# A nanobody against the ATP synthase epsilon chain

A phenylalanine lies on a strand of the ATP synthase epsilon chain from Actinomycetes, the only aromatic residue in a site that mixes greasy, polar and charged side chains. What should a nanobody set against such a surface?

Target sequence: MAEIAAQLVSVERPLWVGTATSVTAQTTEGEIGVLPGHEPLLGQLVENGVVTIRTNTGEKLVAAVQGGFLSVSSEKITILADSATWASEVNVADAESRKQSAETEHDKAVAESELRAVKRMEA

Starting nanobody: DVQLQASGGGSVQAGGSLRLSCVASQNVSTFLLLGWYRQVPGSQRERVALIFEDMIFYAGSVEGRFTISRDNAKNSIYLQMNNLKPEDSAVYYCRALLEEGYWGQGTQVTVSS

Here is the predicted structure of the unmutated complex.
């Protein structure tokens, strides 16, 4: 199975650059799994999605991602997010508190996305 | 510390053109991401155009009308805005990302019908 360069960057900070065997993302046209050799594409990420990266070392990396773009070329997979939080960096109690006390639908959905990313990481 | 200086805004009639400029205090080739956002009062800042490495991304509402470009010799990025519409009226901000993100001060664009 081939490997492909991949990166996860938000407009607030770069998160990860490495080599992947697969990337799964949620686009406005549906969830997509990208393997090395996938046809080129440019997709728009949903506002409260989850991205999963399987690295060439066998690690699973999961992030809550809010908006942005998925770009696939023959050489590279790029996730450019408006904002992103690693599942491993989520404080679950804090995210649950933010979900319960959220004053906007957006803030509630972000907290829910983070909790979903944690759950995906555990699965 | 990175400083970004945006300019080139102004008033123009619908169908007109403007070119925004953003000058950085350091070499723009060193940034991971460069781009333009805009904001209408009461709304969140909206992504307009981004350069990430050698990839360029446009908001759907401006694709075909706006062109982002970079001039490394002048440490600048530009936004050429053609066929302007009243809904393009906003404060435009430049954005740069290195290890952290930086915003320029905004420049007002006003498009009258």
């Amino acid at each position: 199975m081939a490997e492909i360069a991949a990166q996860l960057v938000s407009v607030e900070r770069p998160l990860w650059v490495g080599t992947a065997t697969s990337v799964t993302a949620q686009t406005t046209e549906g969830e997509i799994g990208v393997l090395p050799g996938h046809e080129p594409l440019l997709g728009q990420l949903v506002e409260n999605g989850v991205v999963t990266i399987r690295t060439n070392t066998g690690e699973k990396l999961v992030a809550a991602v809010q908006g942005g773009f998925l770009s696939v070329s023959s050489e590279k997979i790029t996730i450019l997010a408006d904002s992103a939080t690693w599942a491993s960096e989520v404080n679950v109690a804090d995210a649950e508190s933010r979900k319960q006390s959220a004053e906007t639908e957006h803030d509630k959905a972000v907290a829910e996305s983070e909790l979903r990313a944690v759950k995906r990481m555990e699965a | 510390d990175v400083q970004l200086q945006a300019s080139g805004g102004g008033s123009v009639q619908a169908g007109g053109s403007l070119r925004l400029s953003c000058v950085a205090s350091q070499n723009v080739s060193t940034f991971l991401l460069l781009g333009w956002y805009r904001q209408v009062p009461g709304s969140q800042r909206e992504r307009v155009a981004l350069i990430f490495e050698d990839m360029i991304f446009y908001a759907g509402s401006v694709e075909g009308r706006f062109t982002i470009s970079r001039d490394n010799a002048k440490n600048s990025i530009y936004l050429q805005m053609n066929n302007l519409k009243p809904e393009d009226s906003a404060v435009y901000y430049c954005r740069a990302l290195l290890e952290e993100g930086y915003w320029g001060q905004g420049t007002q664009v006003t498009v009258s019908s």

None of these binders has been made or assayed, so every structure and outcome is a prediction. Numbering runs sequentially along each chain, without an antibody scheme. Residues belong to the binder unless marked as the target's.

At the start, Phe57 and framework Arg47 meet that phenylalanine, target Phe69. CDR2 covers the neighbouring strands, CDR1 touches target Val9, Pro14 and Leu80, and CDR3 reaches the loop holding target Val11 and Glu12. Each step is compared with the baseline, the best design so far.

## Step 1: Leu32→Arg and Gly101→Ser

Q: Do these mutations strengthen or weaken the predicted complex?

A: They weaken it. In CDR1, Leu32 packs against target Val9 and Pro14, while arginine keeps only the proline. In CDR3, Gly101 grazes target Glu12, and serine makes no lasting contact. Lost hydrophobic packing may contribute, but the two mutations cannot be separated.

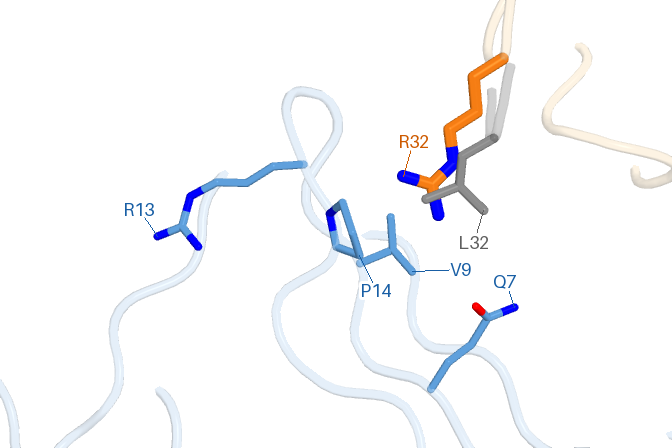
Leu32→Arg near target Val9 and Pro14, with the old side chain gray, the new one orange and target residues blue. Throughout, dashed lines are the polar contacts of just the one model drawn; the text goes by what most predictions agree on, which may be fewer bonds.

## Step 2: Phe52→Trp

Q: True or false: Phe52→Trp is predicted to outperform the baseline.

A: False, it would underperform. Phe52, in CDR2, lies across target Gln7, Val9, Thr78 and Leu80. Tryptophan keeps only Thr78 and Leu80, suggesting that its double ring fits this patch poorly.

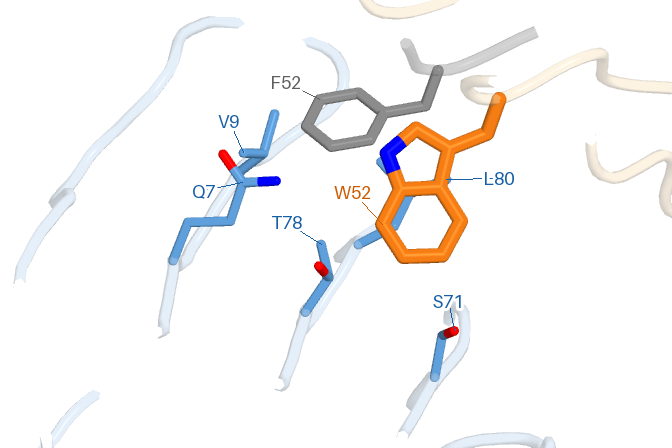
Phe52→Trp with target Gln7, Val9, Thr78 and Leu80.

## Step 3: Gly101→Val

Q: What is the predicted effect of Gly101→Val on binding?

A: Improvement, and a large one. Valine packs against target Glu12, which glycine only brushes. Leu97 also gains contact with that glutamate, and Leu33 and Arg95 with target Val11, although Phe52 loses target Leu80. A small hydrophobic side chain probably helps CDR3 settle against the loop. Val101 joins the baseline.

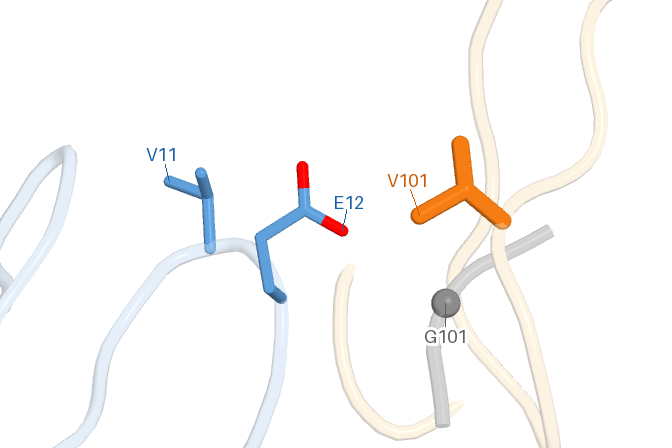
Gly101→Val beside target Val11 and Glu12.

## Step 4: Leu97→His

Q: If we introduce Leu97→His, should we expect better binding?

A: No, expect a steep decline. Leu97, in CDR3, rests on target Glu12. With histidine, the nanobody adopts a different pose, and this residue meets target Val9 instead. A flat, polar ring may be unable to reproduce leucine's fit.

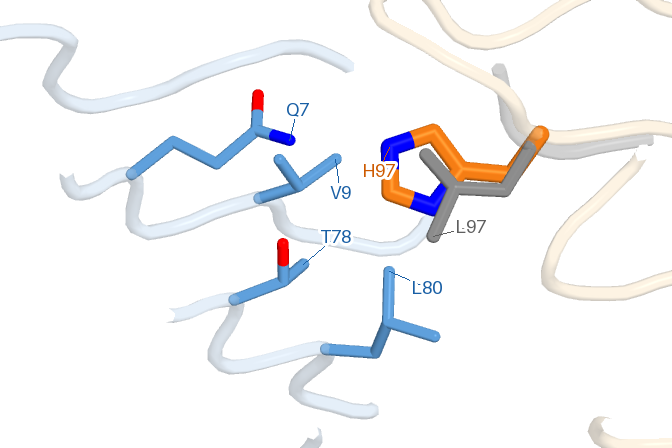
Leu97→His near target Gln7 and Val9, with the old binder laid onto the new pose.

## Step 5: Leu97→Tyr

Q: What is the expected affinity change for Leu97→Tyr?

A: A large decrease. The pose again differs. Tyrosine gives up target Glu12, packs on target Gln7, Val9 and Leu80, and hydrogen-bonds to Gln7. More contacts at one residue need not make a better complex, and both rings seem to disturb the arrangement that leucine supports.

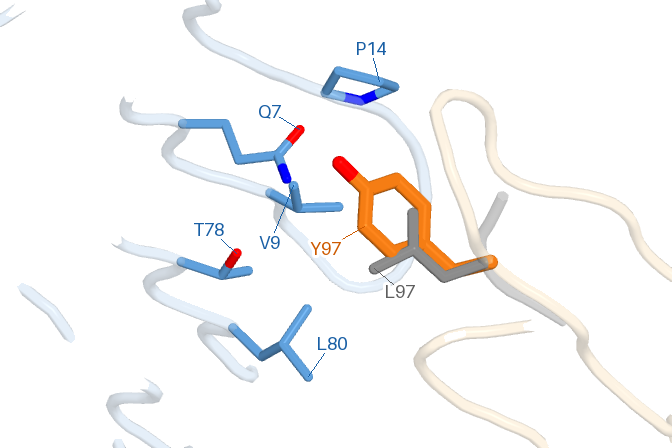
Leu97→Tyr near target Gln7, Val9 and Leu80, with the old binder laid onto the new pose.

## Step 6: Arg95→Tyr

Q: Does Arg95→Tyr strengthen or weaken the modelled complex?

A: It weakens it. Arg95, in CDR3, packs on target Val11, hydrogen-bonds to its backbone and forms a salt bridge with target Glu12. Tyrosine preserves both Val11 interactions but has no charge for the bridge, which is the likely cost. Leu97 also slips off the glutamate.

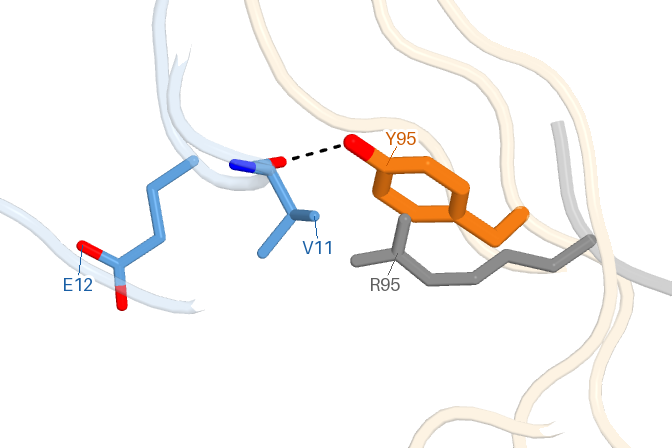
Arg95→Tyr beside target Val11 and Glu12.

## Step 7: Leu33→Ile and Val101→Gly

Q: True or false: this pair is predicted to bind better than the baseline.

A: False, it would do far worse. In CDR1, isoleucine touches target Val11 and Leu80 just as leucine does. Glycine gives up valine's packing on target Glu12, and Arg95 stops packing on target Val11. Undoing step 3 could explain the decline, leaving isoleucine's own effect unknown.

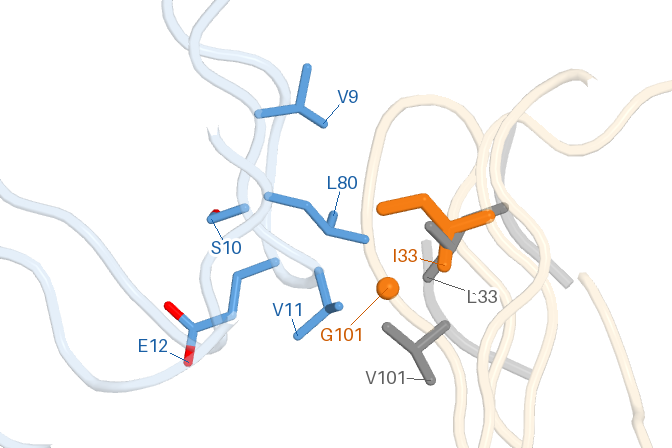
Leu33→Ile and Val101→Gly with target Val11, Glu12 and Leu80.

## Step 8: Phe52→Ile

Q: Which word describes the computed effect of Phe52→Ile on binding?

A: Decline, a severe one. The pose shifts, carrying residue 52 from target Gln7, Val9 and Thr78 to target Leu42, Phe69 and Leu80. Both Leu32 and Leu33 lose packing. Isoleucine branches close to the backbone, a shape that may be awkward here.

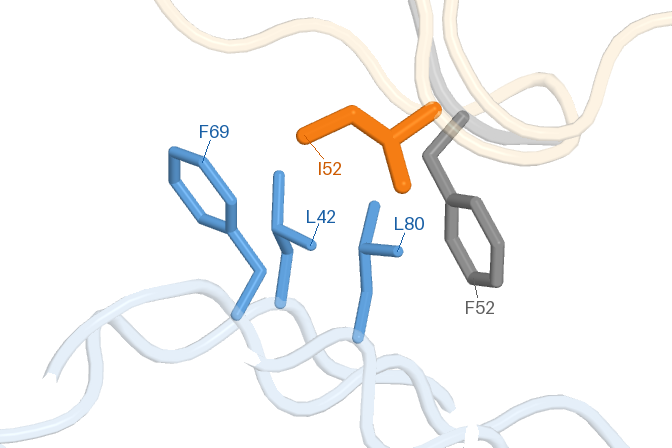
Phe52→Ile with target Leu42, Phe69 and Leu80, with the old binder laid onto the new pose.

## Step 9: Phe52→Tyr

Q: Should we expect Phe52→Tyr to improve the binder?

A: Yes, improvement is expected. Tyrosine retains phenylalanine's packing on target Gln7, Val9 and Thr78 and adds a hydrogen bond to Gln7. The gain plausibly comes from adding a polar group while preserving the fit. Tyr52 is carried forward.

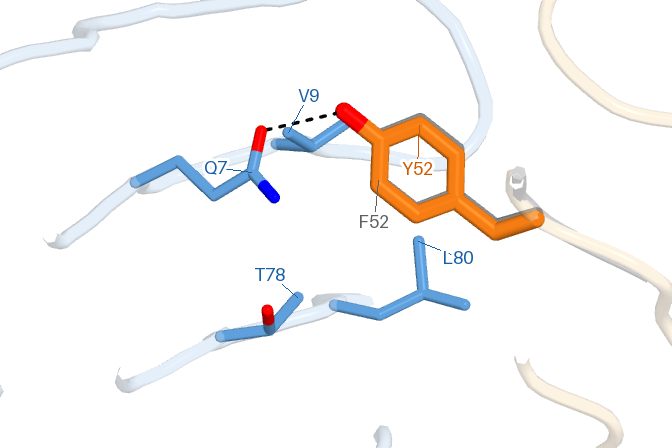
Phe52→Tyr with target Gln7, Val9 and Thr78.

## Step 10: Phe57→His

Q: How is affinity expected to change with Phe57→His?

A: It falls sharply. Phe57, in CDR2, spans target Leu42, Phe69, Ser71 and Leu80, whereas histidine holds only Phe69. Arg47 loses that target ring, and Tyr52 loses packing too. Histidine is probably too small and polar for this mostly hydrophobic patch.

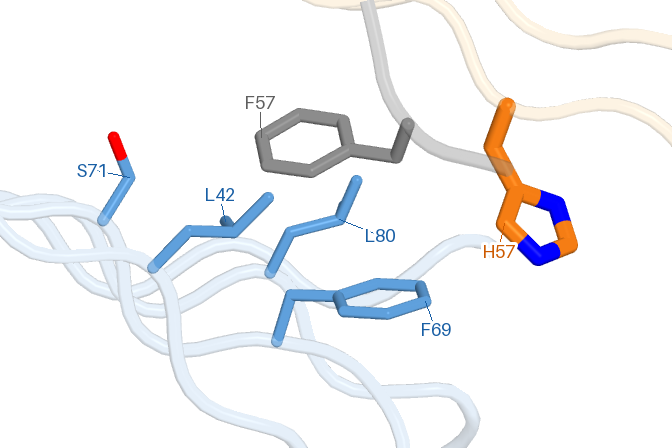
Phe57→His with target Leu42, Phe69, Ser71 and Leu80.

## Step 11: Phe57→Met and Val101→Arg

Q: Do these mutations strengthen or weaken predicted binding?

A: They weaken it greatly. No reliable pose emerges, so the new contacts are unknown. The pair removes both the ring against target Phe69 and the valine against target Glu12, and either loss could matter.

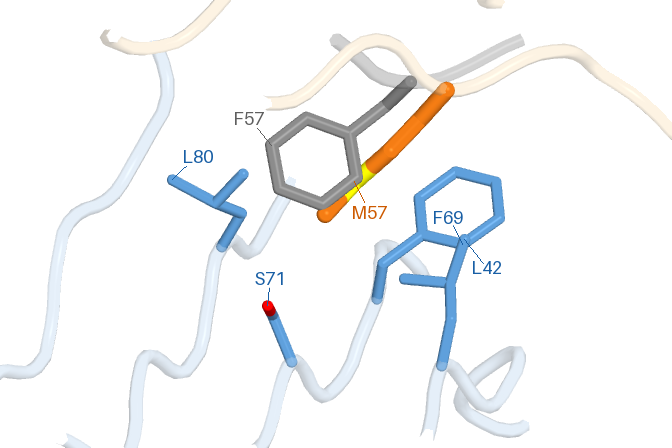
Phe57→Met near target Leu42, Phe69, Ser71 and Leu80.

## Step 12: Arg95→Pro and Leu97→Ile

Q: True or false: this variant is predicted to beat the baseline.

A: False, it would fall far short, and its placement is uncertain. Both original residues contact target Glu12. Proline cannot form arginine's salt bridge and constrains the backbone, but isoleucine's share of the decline is unresolved.

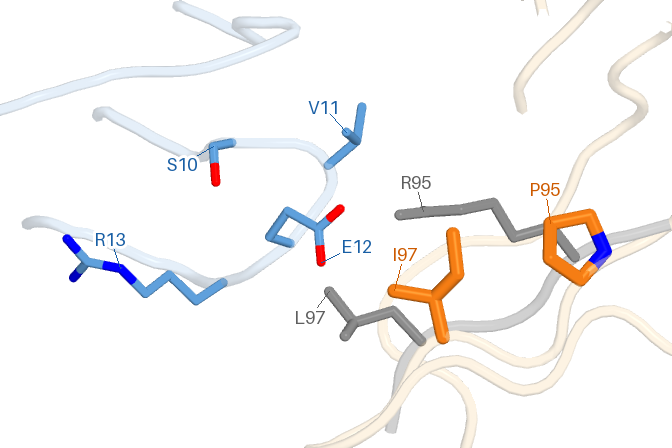
Arg95→Pro and Leu97→Ile near target Val11 and Glu12, with the variant laid onto the earlier design's pose.

## Step 13: Arg95→Ala

Q: What does Arg95→Ala do to predicted binding?

A: Decline, and a large one, with no dependable pose. Alanine lacks both the charge to pair with target Glu12 and arginine's reach toward target Val11. Tyrosine keeps the Val11 interactions and suffers less, so both roles appear to count.

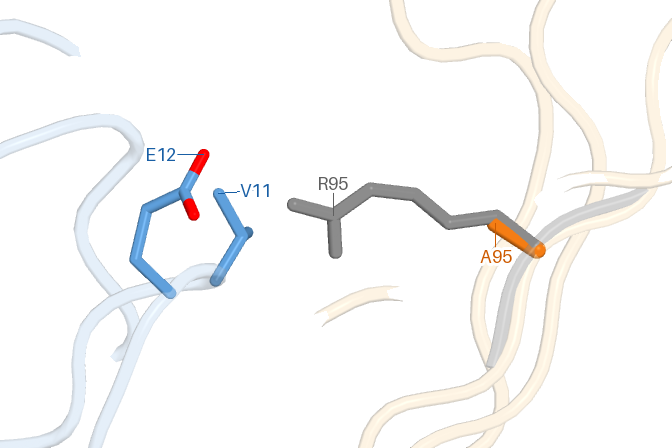
Arg95→Ala near target Val11 and Glu12, with the variant laid onto the earlier design's pose.

## Step 14: Leu50→Arg and Met55→Arg

Q: If we introduce both arginines, should we expect improvement?

A: No, expect a major decline, with no trustworthy pose. In the baseline's CDR2, Leu50 packs on target Leu80, and Met55 on target Lys76 and Thr78. Positive charge could be unwelcome beside either a leucine or a lysine, so neither mutation can be singled out.

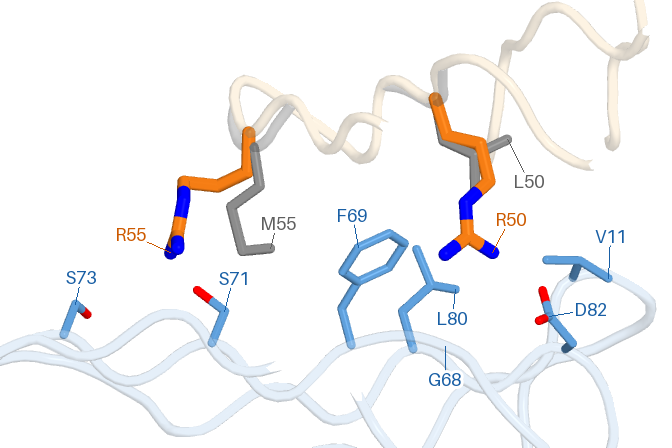
Leu50→Arg and Met55→Arg near target Phe69, Ser71 and Leu80, with the variant laid onto the earlier design's pose.

## Step 15: Tyr58→Ser and Leu97→Tyr

Q: What affinity change is expected from this pair?

A: A large decrease, and the complex cannot be modelled with confidence. Tyr58, in CDR2, only skims target Phe69, while Leu97 packs on target Glu12. Leu97→Tyr does badly alone in step 5, so it may suffice to explain this result.

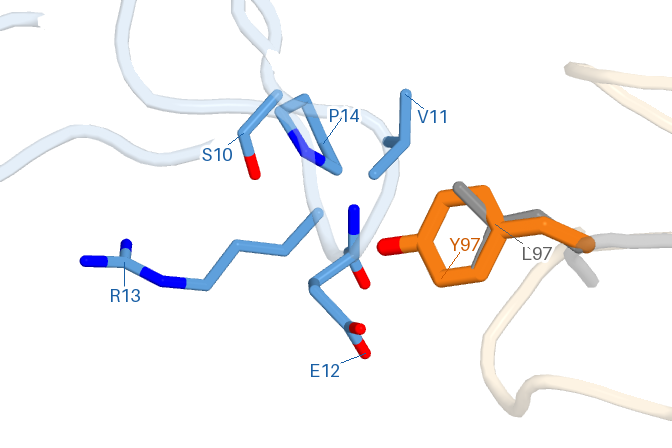
Leu97→Tyr near target Glu12, Arg13 and Pro14, with the variant laid onto the earlier design's pose.

## Step 16: Tyr52→Leu and Ile56→Thr

Q: Do these mutations strengthen or weaken the computed complex?

A: They strengthen it. Leucine gives up tyrosine's contacts with target Gln7 and Thr78, hydrogen bond included, but keeps target Val9 and gains target Leu80. Residue 56 has no steady target contact before or after. Leucine branches farther out than isoleucine and may nestle better here, though threonine could contribute indirectly. Both enter the baseline.

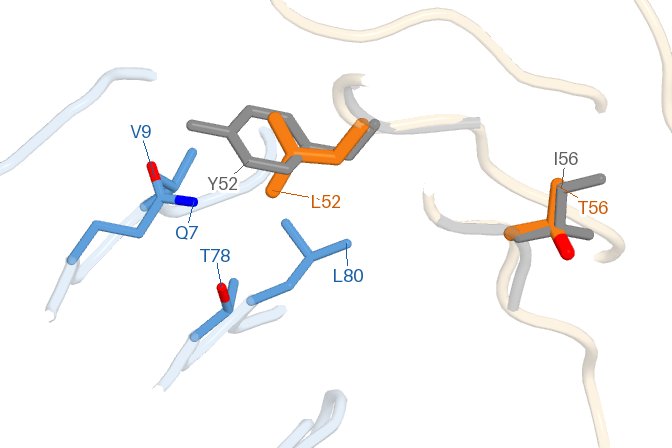
Tyr52→Leu and Ile56→Thr with target Gln7, Val9, Thr78 and Leu80.

## Step 17: Glu53→Tyr

Q: True or false: Glu53→Tyr is predicted to outperform the baseline.

A: False, it would underperform. Glu53, in CDR2, hydrogen-bonds to target Gln7 and forms a salt bridge with target Lys76. Tyrosine merely brushes both. Met55 gains packing on the lysine, apparently too little to replace the carboxylate's interactions.

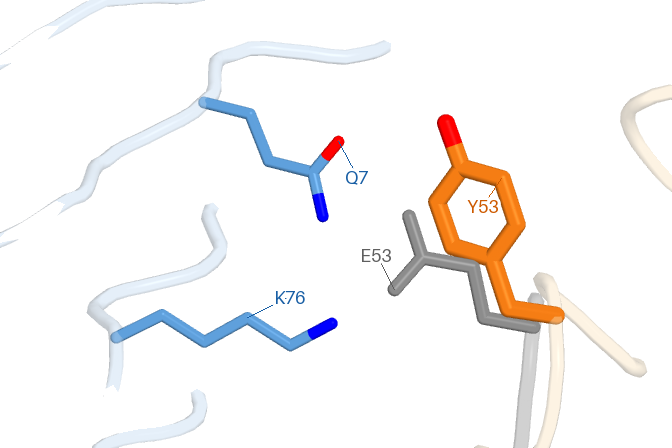
Glu53→Tyr beside target Gln7 and Lys76.

## Step 18: Leu50→Val

Q: What verdict sums up the predicted binding effect of Leu50→Val?

A: Decline. Leucine packs against target Leu80, which valine, a carbon shorter, scarcely reaches. Hydrophobic character alone seems insufficient without the length.

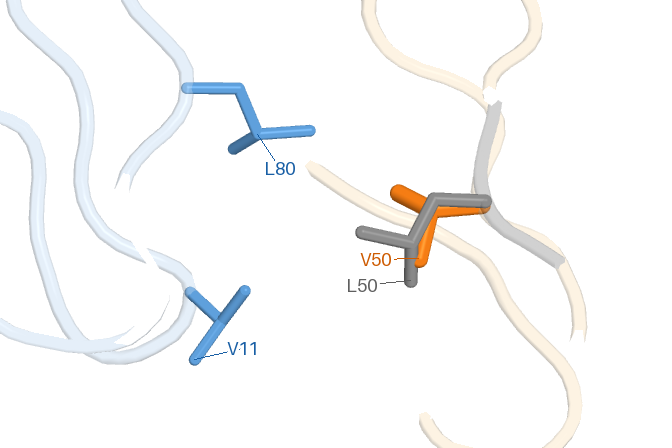
Leu50→Val near target Val11 and Leu80.

## Step 19: Phe57→His

Q: With Leu52 and Thr56 in place, should we expect Phe57→His to help?

A: No, expect a steep decline again. Histidine keeps target Phe69 but loses target Leu42, Ser71 and Leu80. Arg47 and Leu50 also lose packing. The same result in two backgrounds suggests that this patch needs phenylalanine's broader hydrophobic face.

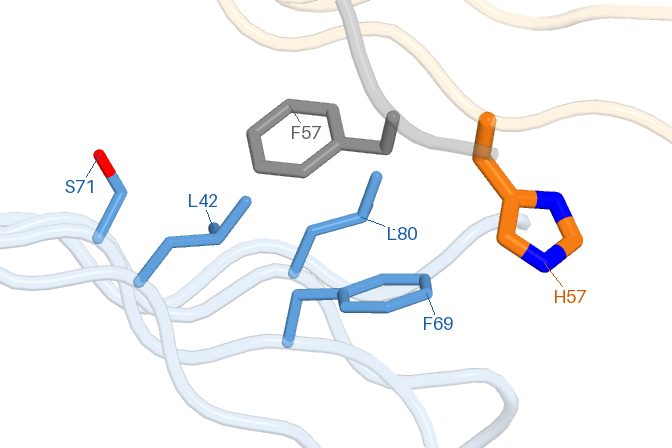
Phe57→His with target Leu42, Phe69, Ser71 and Leu80.

## The resulting design

The best design comes from step 16 and differs from the start by Phe52→Leu, Ile56→Thr and Gly101→Val. It is predicted to bind far better, with a confidently modelled interface.

Final sequence: DVQLQASGGGSVQAGGSLRLSCVASQNVSTFLLLGWYRQVPGSQRERVALILEDMTFYAGSVEGRFTISRDNAKNSIYLQMNNLKPEDSAVYYCRALLEEVYWGQGTQVTVSS

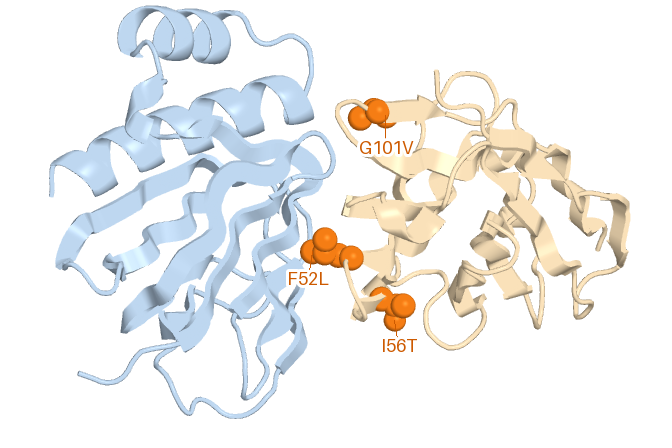
The final complex, with the target pale blue, the binder pale orange and side chains that differ from the start as orange spheres.

## What this target wants

On the strands, the predictions favor well-fitted hydrophobic side chains: Phe57 over target Leu42, Phe69, Ser71 and Leu80, and Leu50 reaching target Leu80. Beside target Val9, position 52 does best as leucine, tested only together with Thr56, and tyrosine beats phenylalanine.

At the loop, they favor Arg95 engaging target Val11 and Glu12, with Leu97 and Val101 packed against the glutamate. Glu53 supplies an opposite charge for target Lys76. Arg47 pairs with target Asp82, though no step tests it.

The predictions argue against rings at 97, histidine at 57, tryptophan or isoleucine at 52, shortening Leu50, returning to Gly101, and removing the charge at 53 or 95.